# Mutations in an antibody Fv designed against Excisionase

The target was Excisionase: MAQVIFNEEWVVEERLTARTGLDNRQIEKYRQGCWIEGVHFKRVSPSGEKTLRGITWYNYPKINQMIQDA

The starting Fv, with its heavy chain (HC) and light chain (LC) each numbered sequentially, was: VH: QVQLVQSGAEVKKPGSSVKVSCKASGGTLEFSAVSWVRQAPGQGLEYLGYIMVEADITNYNEKFKGRVTITADKSTSTAYMELSSLRSEDTAVYYCARLNLNPGSPNYNTMVWGQGTMVTVSS VL: DVVMTQSPLSLPVTLGQPASISCRSSQSLVDSFGVTWLNWFQQRPGQSPRRLIYKASNRASGVPDRFSGSGSGTDFTLKISRVEAEDVGVYYCMQKRLFPQTFGQGTKLEIK

Folding the sequences together gives this model.
Amino acid sequence: MAQVIFNEEWVVEERLTARTGLDNRQIEKYRQGCWIEGVHFKRVSPSGEKTLRGITWYNYPKINQMIQDA
Amino acid sequence: QVQLVQSGAEVKKPGSSVKVSCKASGGTLEFSAVSWVRQAPGQGLEYLGYIMVEADITNYNEKFKGRVTITADKSTSTAYMELSSLRSEDTAVYYCARLNLNPGSPNYNTMVWGQGTMVTVSS
Amino acid sequence: DVVMTQSPLSLPVTLGQPASISCRSSQSLVDSFGVTWLNWFQQRPGQSPRRLIYKASNRASGVPDRFSGSGSGTDFTLKISRVEAEDVGVYYCMQKRLFPQTFGQGTKLEIK
């Protein structure tokens, strides 16, 4: 039987929380601590927005593997 | 290189509690998972639970029915496992093991084990 | 709990010959992303366990390439291509797909 494998699935914080059970404080600790921009998360800023108002997207499969590996 | 140094052997009476420490030397427990595993004399390995240190998330094997508590102190780089209401069948060597979950660490994805702590429960 | 069954439980081997240890799980260890959550550990006499293989087939850092893991779904194998004296000990498979993690009974490898 062929198995479909999803290598990347980028989700916003609300979806990440729903799928992993991590709350926003825990996500922030990992984002500022050991997660790597471009690997675990990325920021997409709307054109013309000042500073940190962009939307952060999370690589759900990558983050899920970390949790499962715990 | 990180080493895990566990507290010394203990002899306990049934009904009491034991708290085993697991100190990381030469590194930190940040962004790591610490697991606890035991081995009764002459027997195989049995999983107790883990803590994800930075997230402070724990998970315990229901076999122990709330008798096990796992904690960590980041300031001292020490994890602890406490087992209460001890029985003779809890006599075992207790091991801690750390998995480095920090992808920025030179030791990412390495697993290090403590030397083990013998806990003897006898009347 | 997922039941892990190893065979054989005792494995006498002549130095330089290959060894093979089987492990079977009561449920599939493959997750929805295709990752197989099966580890192999070695415990030498008087020592703490040591991880040899993770995610079914990946050797842990510092593990000699004579060790290899393979398998699918519920059936897994650890192979040692040429057994050396330092390989004496007990080998455990462990599943990490469904908490709590569970181990096989162990396979004691001895040099005859």

All structures and mutation effects described here were predicted by computation, not measured.

## HC proline 103 to glycine

Changing HC proline 103 to glycine made predicted binding much weaker than in the starting design. In CDR-H3, the proline ring had rested against target Cys34, Ile36 and His40. Glycine removes that nonpolar surface and frees the backbone, either of which could have mattered, but the mutant could not be placed reliably. Proline stayed.

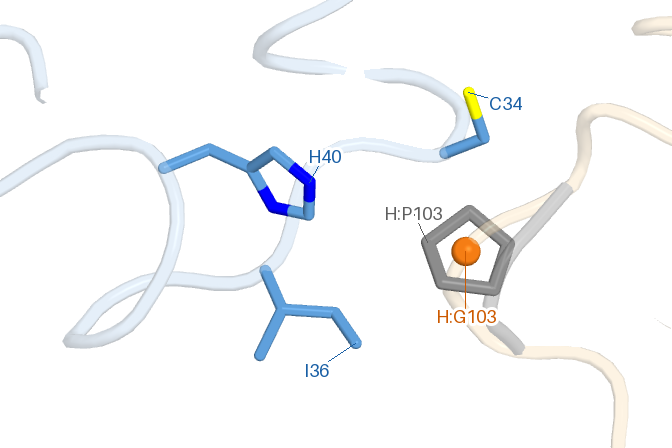
HC proline 103 to glycine, overlaid on the earlier pose, with the old side chain gray, the new residue orange, and target Cys34, Ile36 and His40 blue. In every panel, a dashed line is a polar contact in that particular model; the text goes by what most predictions agree on, which may be fewer bonds.

## LC glycine 34 to leucine

Mutating LC glycine 34 to leucine left predicted binding essentially unchanged. This CDR-L1 glycine only grazed target Gln3, and leucine found no lasting partner. The added hydrophobic surface apparently had nothing to cover, and the mutation was dropped.

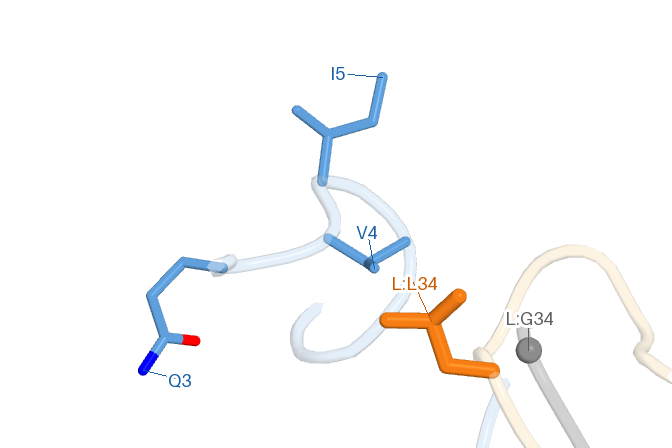
LC glycine 34 to leucine, with target Gln3, Val4 and Ile5.

## HC leucine 101 to phenylalanine and LC phenylalanine 33 to tyrosine

Together, HC leucine 101 to phenylalanine and LC phenylalanine 33 to tyrosine were predicted to impair binding severely. The CDR-H3 leucine had contacted target Met66, Asp69 and Ala70, while the CDR-L1 phenylalanine lay against target Tyr60, Pro61 and Asn64. Either larger replacement might have crowded its site, but the pose was uncertain and their effects could not be separated. Neither was kept.

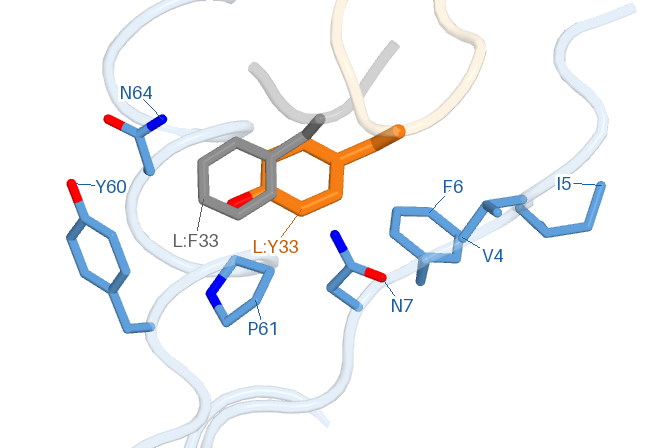
LC phenylalanine 33 to tyrosine, near target Phe6, Tyr60, Pro61 and Asn64.

## HC phenylalanine 31 to leucine

Predicted binding fell sharply with HC phenylalanine 31 to leucine. The CDR-H1 ring had covered target Tyr30, Gly33 and Cys34, at the end of a helix. Glycine leaves the backbone exposed, so a flat ring plausibly fitted there better than branched leucine. The mutant gave no dependable structure to confirm this and was discarded.

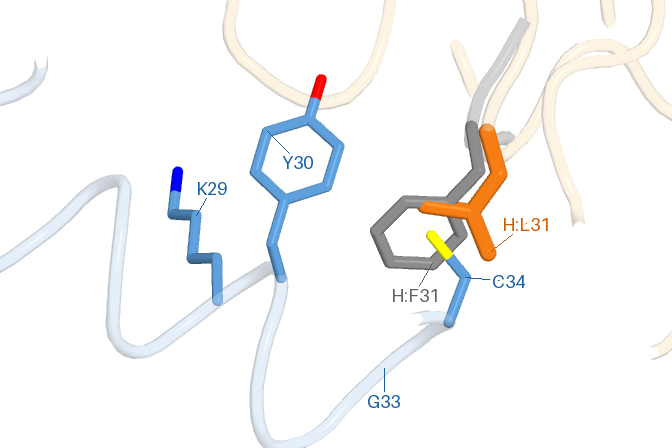
HC phenylalanine 31 to leucine, overlaid on the earlier pose beside target Lys29, Tyr30, Gly33 and Cys34.

## LC phenylalanine 33 to methionine

LC phenylalanine 33 to methionine was predicted to weaken binding. Flexible methionine may have paid more than the rigid ring to settle against target Tyr60, Pro61 and Asn64, although its own contacts remained uncertain. The starting sequence was still the best design so far.

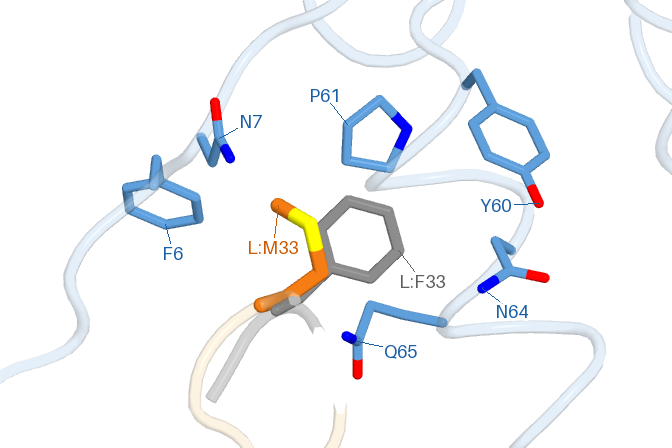
LC phenylalanine 33 to methionine, with target Tyr60, Pro61, Asn64 and Gln65.

## HC glycine 104 to arginine

HC glycine 104 to arginine was predicted to improve binding. Glycine had made no consistent contact from this CDR-H3 position, whereas arginine lay along target Cys34 and Ile36 and hydrogen-bonded to the backbone of target Trp35. Its hydrocarbon stem and polar tip seemed to suit this loop. Elsewhere, LC Lys96 traded its salt bridge with target Asp69 for a hydrogen bond to the target Ala70 backbone. This mutant became the best design so far.

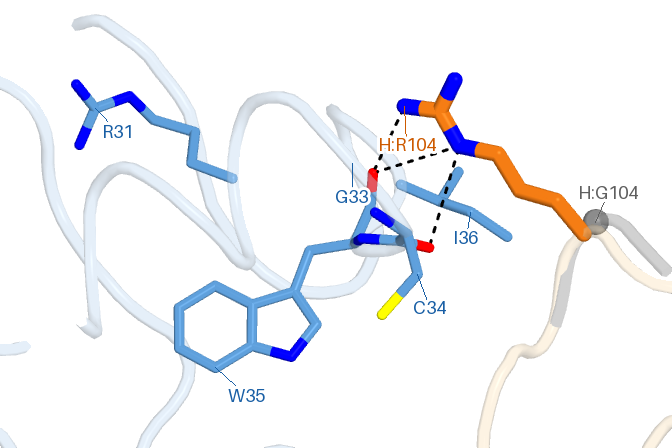
HC glycine 104 to arginine, beside target Cys34, Trp35 and Ile36.

## HC alanine 55 to glutamine and HC arginine 104 to tyrosine

Combining HC alanine 55 to glutamine with HC arginine 104 to tyrosine gave far weaker predicted binding. The CDR-H2 alanine had nestled against target Gln26 and Tyr30, its backbone hydrogen-bonded to the former. Glutamine may have been too large, and tyrosine may have forfeited the bond to target Trp35. No trustworthy pose emerged, and both were dropped.

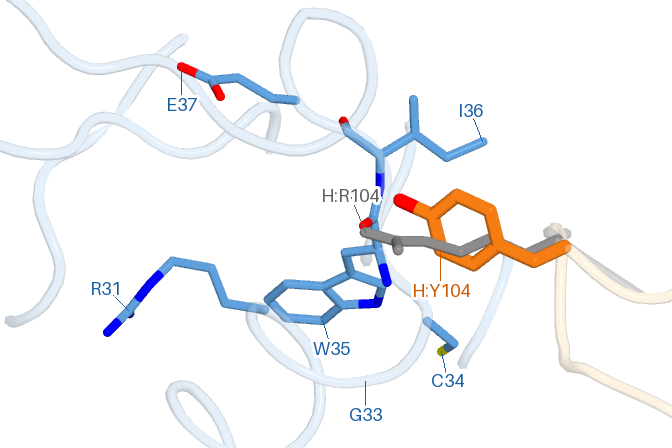
HC arginine 104 to tyrosine, overlaid on the earlier pose near target Cys34, Trp35 and Ile36.

## HC tyrosine 50 to aspartate

A large loss of predicted binding followed HC tyrosine 50 to aspartate. The CDR-H2 ring had touched Ala70, the target's last residue. Aspartate may have been too short to reach it, or been repelled by target Asp69, though the mutant's placement was unresolved. Tyrosine was retained.

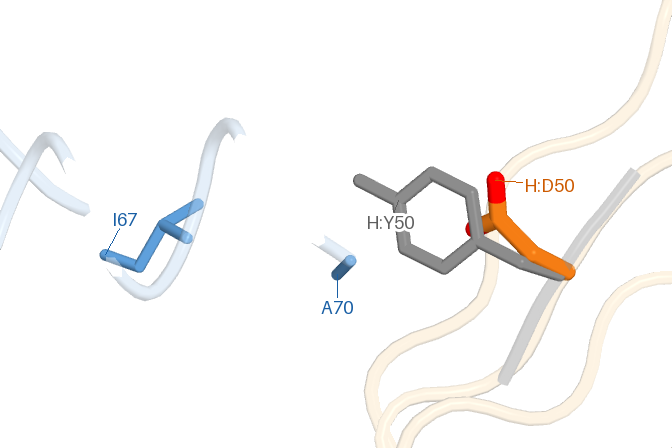
HC tyrosine 50 to aspartate, overlaid on the earlier pose with target Ile67 and Ala70.

## LC phenylalanine 33 to leucine

With LC phenylalanine 33 to leucine, predicted binding held steady. Leucine kept target Pro61 and reached Gln65, but gave up target Phe6, Tyr60 and Asn64. Heavy-chain contacts also shifted: HC Glu54 formed a salt bridge with target Lys29, and HC Asn102 bonded to the target Gly33 backbone, perhaps compensating. The mutation was not carried forward.

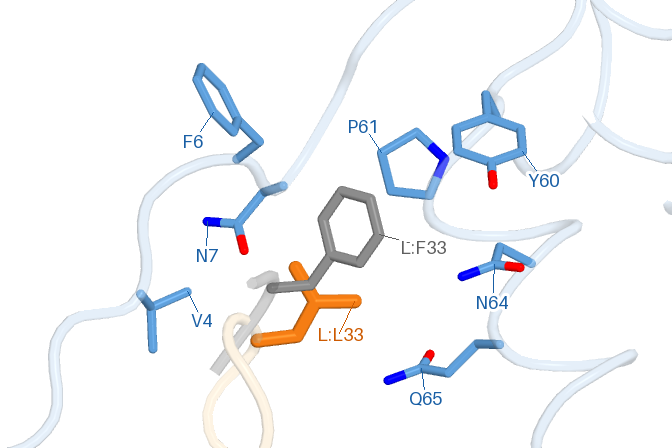
LC phenylalanine 33 to leucine, among target Phe6, Tyr60, Pro61, Asn64 and Gln65.

## HC arginine 104 to leucine

Changing HC arginine 104 to leucine weakened predicted binding. Leucine still touched target Cys34 and Ile36, but its side chain could not hydrogen-bond to target Trp35, and HC Pro103 lost contact with target His40. Nonpolar contact alone seemed insufficient, so arginine stayed.

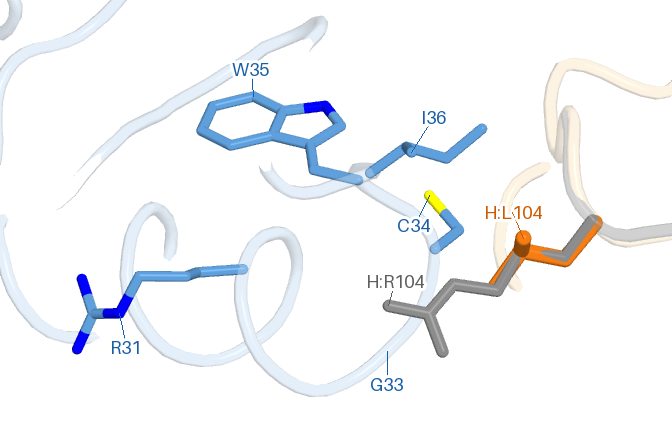
HC arginine 104 to leucine, with target Cys34, Trp35 and Ile36.

## HC arginine 104 to glycine and LC phenylalanine 33 to tyrosine

The mutant pairing HC arginine 104 to glycine with LC phenylalanine 33 to tyrosine was predicted to bind much more weakly. Glycine let go of target Cys34, Trp35 and Ile36, while tyrosine kept target Phe6, Tyr60 and Pro61 but lost Asn64. The drop exceeded arginine's earlier gain, suggesting that the added hydroxyl carried its own cost. Neither mutation was kept.

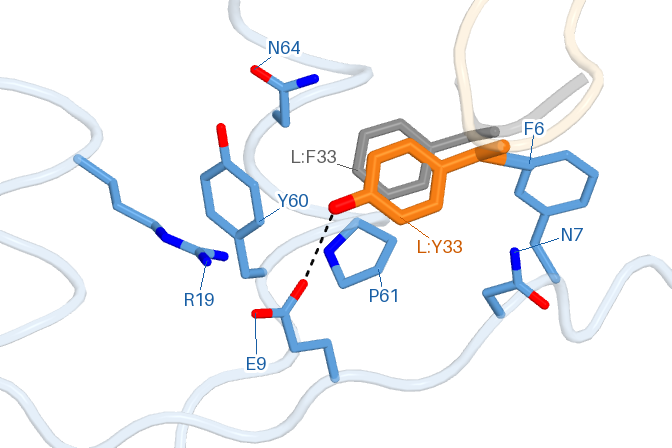
LC phenylalanine 33 to tyrosine, beside target Phe6, Tyr60, Pro61 and Asn64.

## HC tyrosine 50 to arginine and HC proline 103 to leucine

HC tyrosine 50 to arginine plus HC proline 103 to leucine made little difference to predicted binding. Arginine preserved the contact with target Ala70, while leucine kept target His40 and exchanged Cys34 and Ile36 for Met66. HC Tyr108 also gained a hydrogen bond to target Asp69. Both replacements may have been tolerated, or their effects may have cancelled. The pair was set aside.

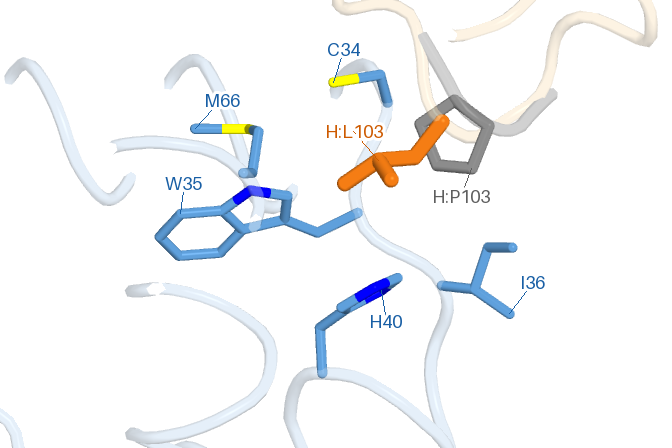
HC proline 103 to leucine, with target Cys34, Ile36, His40 and Met66.

## LC glutamine 101 to arginine

Predicted binding grew stronger with LC glutamine 101 to arginine. From CDR-L3, glutamine had only brushed target Ala70, but arginine hydrogen-bonded to the backbones of target Gln68 and Ala70. Carbonyls are exposed where a helix ends, which probably suited a long, positively charged donor. Although LC Lys96 lost its own bond to target Ala70, this became the best design so far.

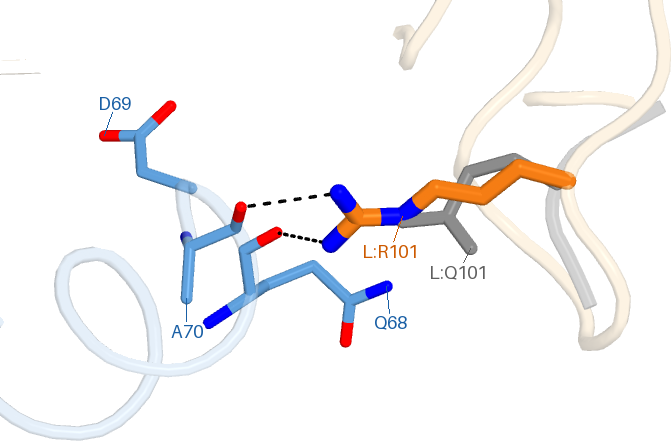
LC glutamine 101 to arginine, near target Gln68, Asp69 and Ala70.

## HC glutamate 54 to alanine and LC leucine 98 to glycine

Making HC glutamate 54 to alanine alongside LC leucine 98 to glycine strengthened predicted binding. In CDR-H2, alanine touched target Lys29 and Tyr30 just as glutamate had, and neighbouring HC Ala55 settled back against target Gln26. In CDR-L3, leucine had lacked a stable partner, and glycine merely skimmed target Gln68. These contacts did not clearly explain the gain, and neither mutation was tested alone. Both were carried forward.

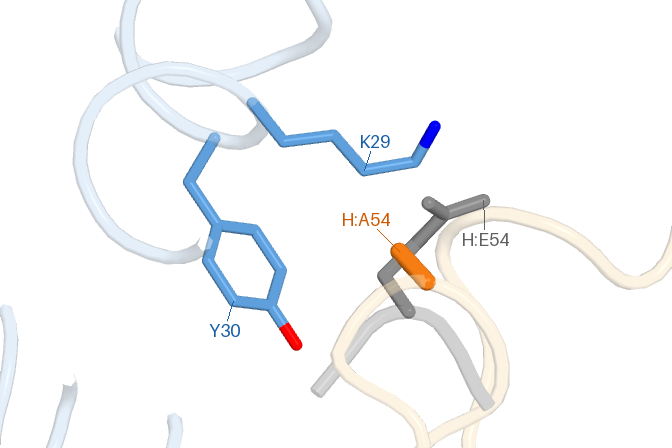
HC glutamate 54 to alanine, with target Lys29 and Tyr30.

## HC proline 103 to glycine and LC serine 32 to glutamine

Predicted binding was about the same after HC proline 103 to glycine and LC serine 32 to glutamine. Glycine replaced the ring's contacts with a backbone-to-backbone hydrogen bond to target Cys34, and HC Arg104 gained bonds to the backbones of target Arg31 and Gln32. In CDR-L1, glutamine remained as peripheral as serine. HC Arg104, absent when this glycine was first tried, may have cushioned the change, though other residues differed too. Neither mutation was adopted.

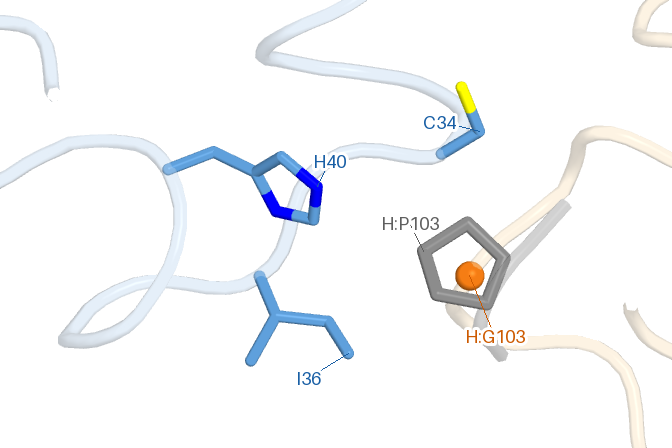
HC proline 103 to glycine, beside target Cys34, Ile36 and His40.

## HC phenylalanine 31 to tyrosine and LC arginine 97 to leucine

HC phenylalanine 31 to tyrosine with LC arginine 97 to leucine had no appreciable effect on predicted binding. Tyrosine lost target Lys29 but still covered Tyr30, Gly33 and Cys34, consistent with a preference for a ring. The CDR-L3 hydrogen bond to target Gln68 came from the binder's backbone and survived the swap to leucine. The best design so far was unchanged.

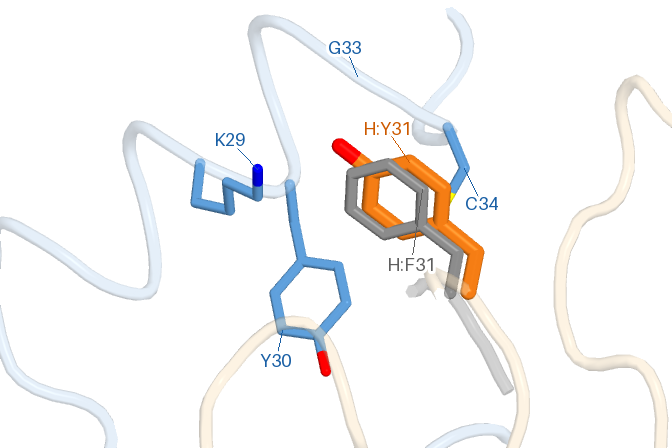
HC phenylalanine 31 to tyrosine, with target Lys29, Tyr30, Gly33 and Cys34.

## HC isoleucine 57 to valine and HC arginine 104 to tyrosine

Introduced together, HC isoleucine 57 to valine and HC arginine 104 to tyrosine were predicted to impair binding. In CDR-H2, both isoleucine and valine scarcely reached target Leu22 and Gln26. Tyrosine leaned on target Cys34 and Ile36 but lacked arginine's bonds to the target backbone at Cys34 and Trp35. That loss echoed the HC Leu104 mutant and seemed the likelier cause, though it was not isolated. Both were rejected.

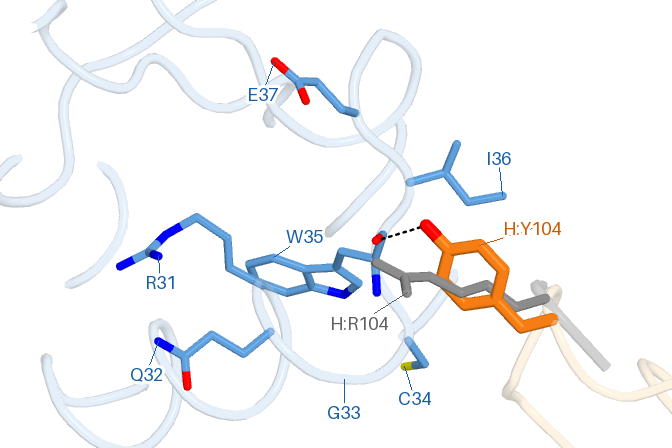
HC arginine 104 to tyrosine, near target Cys34, Trp35 and Ile36.

## The overall best design

The best design carried HC glutamate 54 to alanine, HC glycine 104 to arginine, LC leucine 98 to glycine and LC glutamine 101 to arginine. Its predicted binding was much stronger than that of the start, and its interface was modelled with confidence.

Its sequence was: VH: QVQLVQSGAEVKKPGSSVKVSCKASGGTLEFSAVSWVRQAPGQGLEYLGYIMVAADITNYNEKFKGRVTITADKSTSTAYMELSSLRSEDTAVYYCARLNLNPRSPNYNTMVWGQGTMVTVSS VL: DVVMTQSPLSLPVTLGQPASISCRSSQSLVDSFGVTWLNWFQQRPGQSPRRLIYKASNRASGVPDRFSGSGSGTDFTLKISRVEAEDVGVYYCMQKRGFPRTFGQGTKLEIK

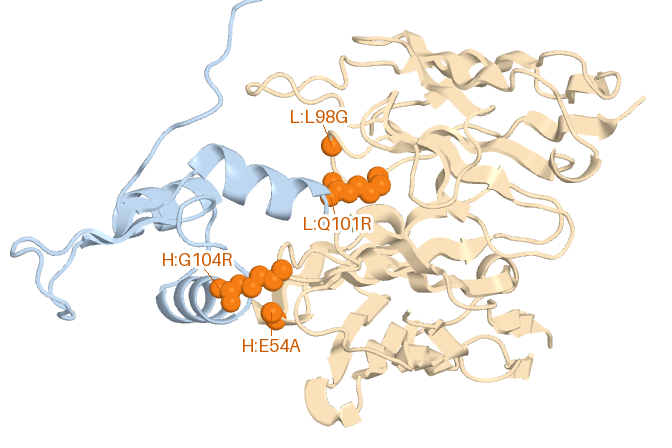
The whole final complex, with the target pale blue, the binder pale orange and side chains that differ from the start as orange spheres.

## What Excisionase wants from a binder

The predictions favored long hydrogen-bond donors that reached exposed target backbone: HC Arg104 at target Cys34 and Trp35, and LC Arg101 at target Gln68 and Ala70. Around the latter site, LC Trp37, LC Lys55 and LC Lys96 engaged the target's last helix, although none was varied.

They also favored an aromatic ring at HC 31, over target Tyr30 and Gly33, and phenylalanine or leucine at LC 33, against target Pro61. Alanines at HC 54 and HC 55, leucine at HC 101 and glycine at LC 98 were supported only by paired mutations. Proline was a sound choice at HC 103, though its importance depended on the surrounding sequence.

The predictions argued against aspartate at HC 50, leucine at HC 31, methionine and probably tyrosine at LC 33, and replacements at HC 104 that kept nonpolar contact while giving up hydrogen bonds to the target's backbone.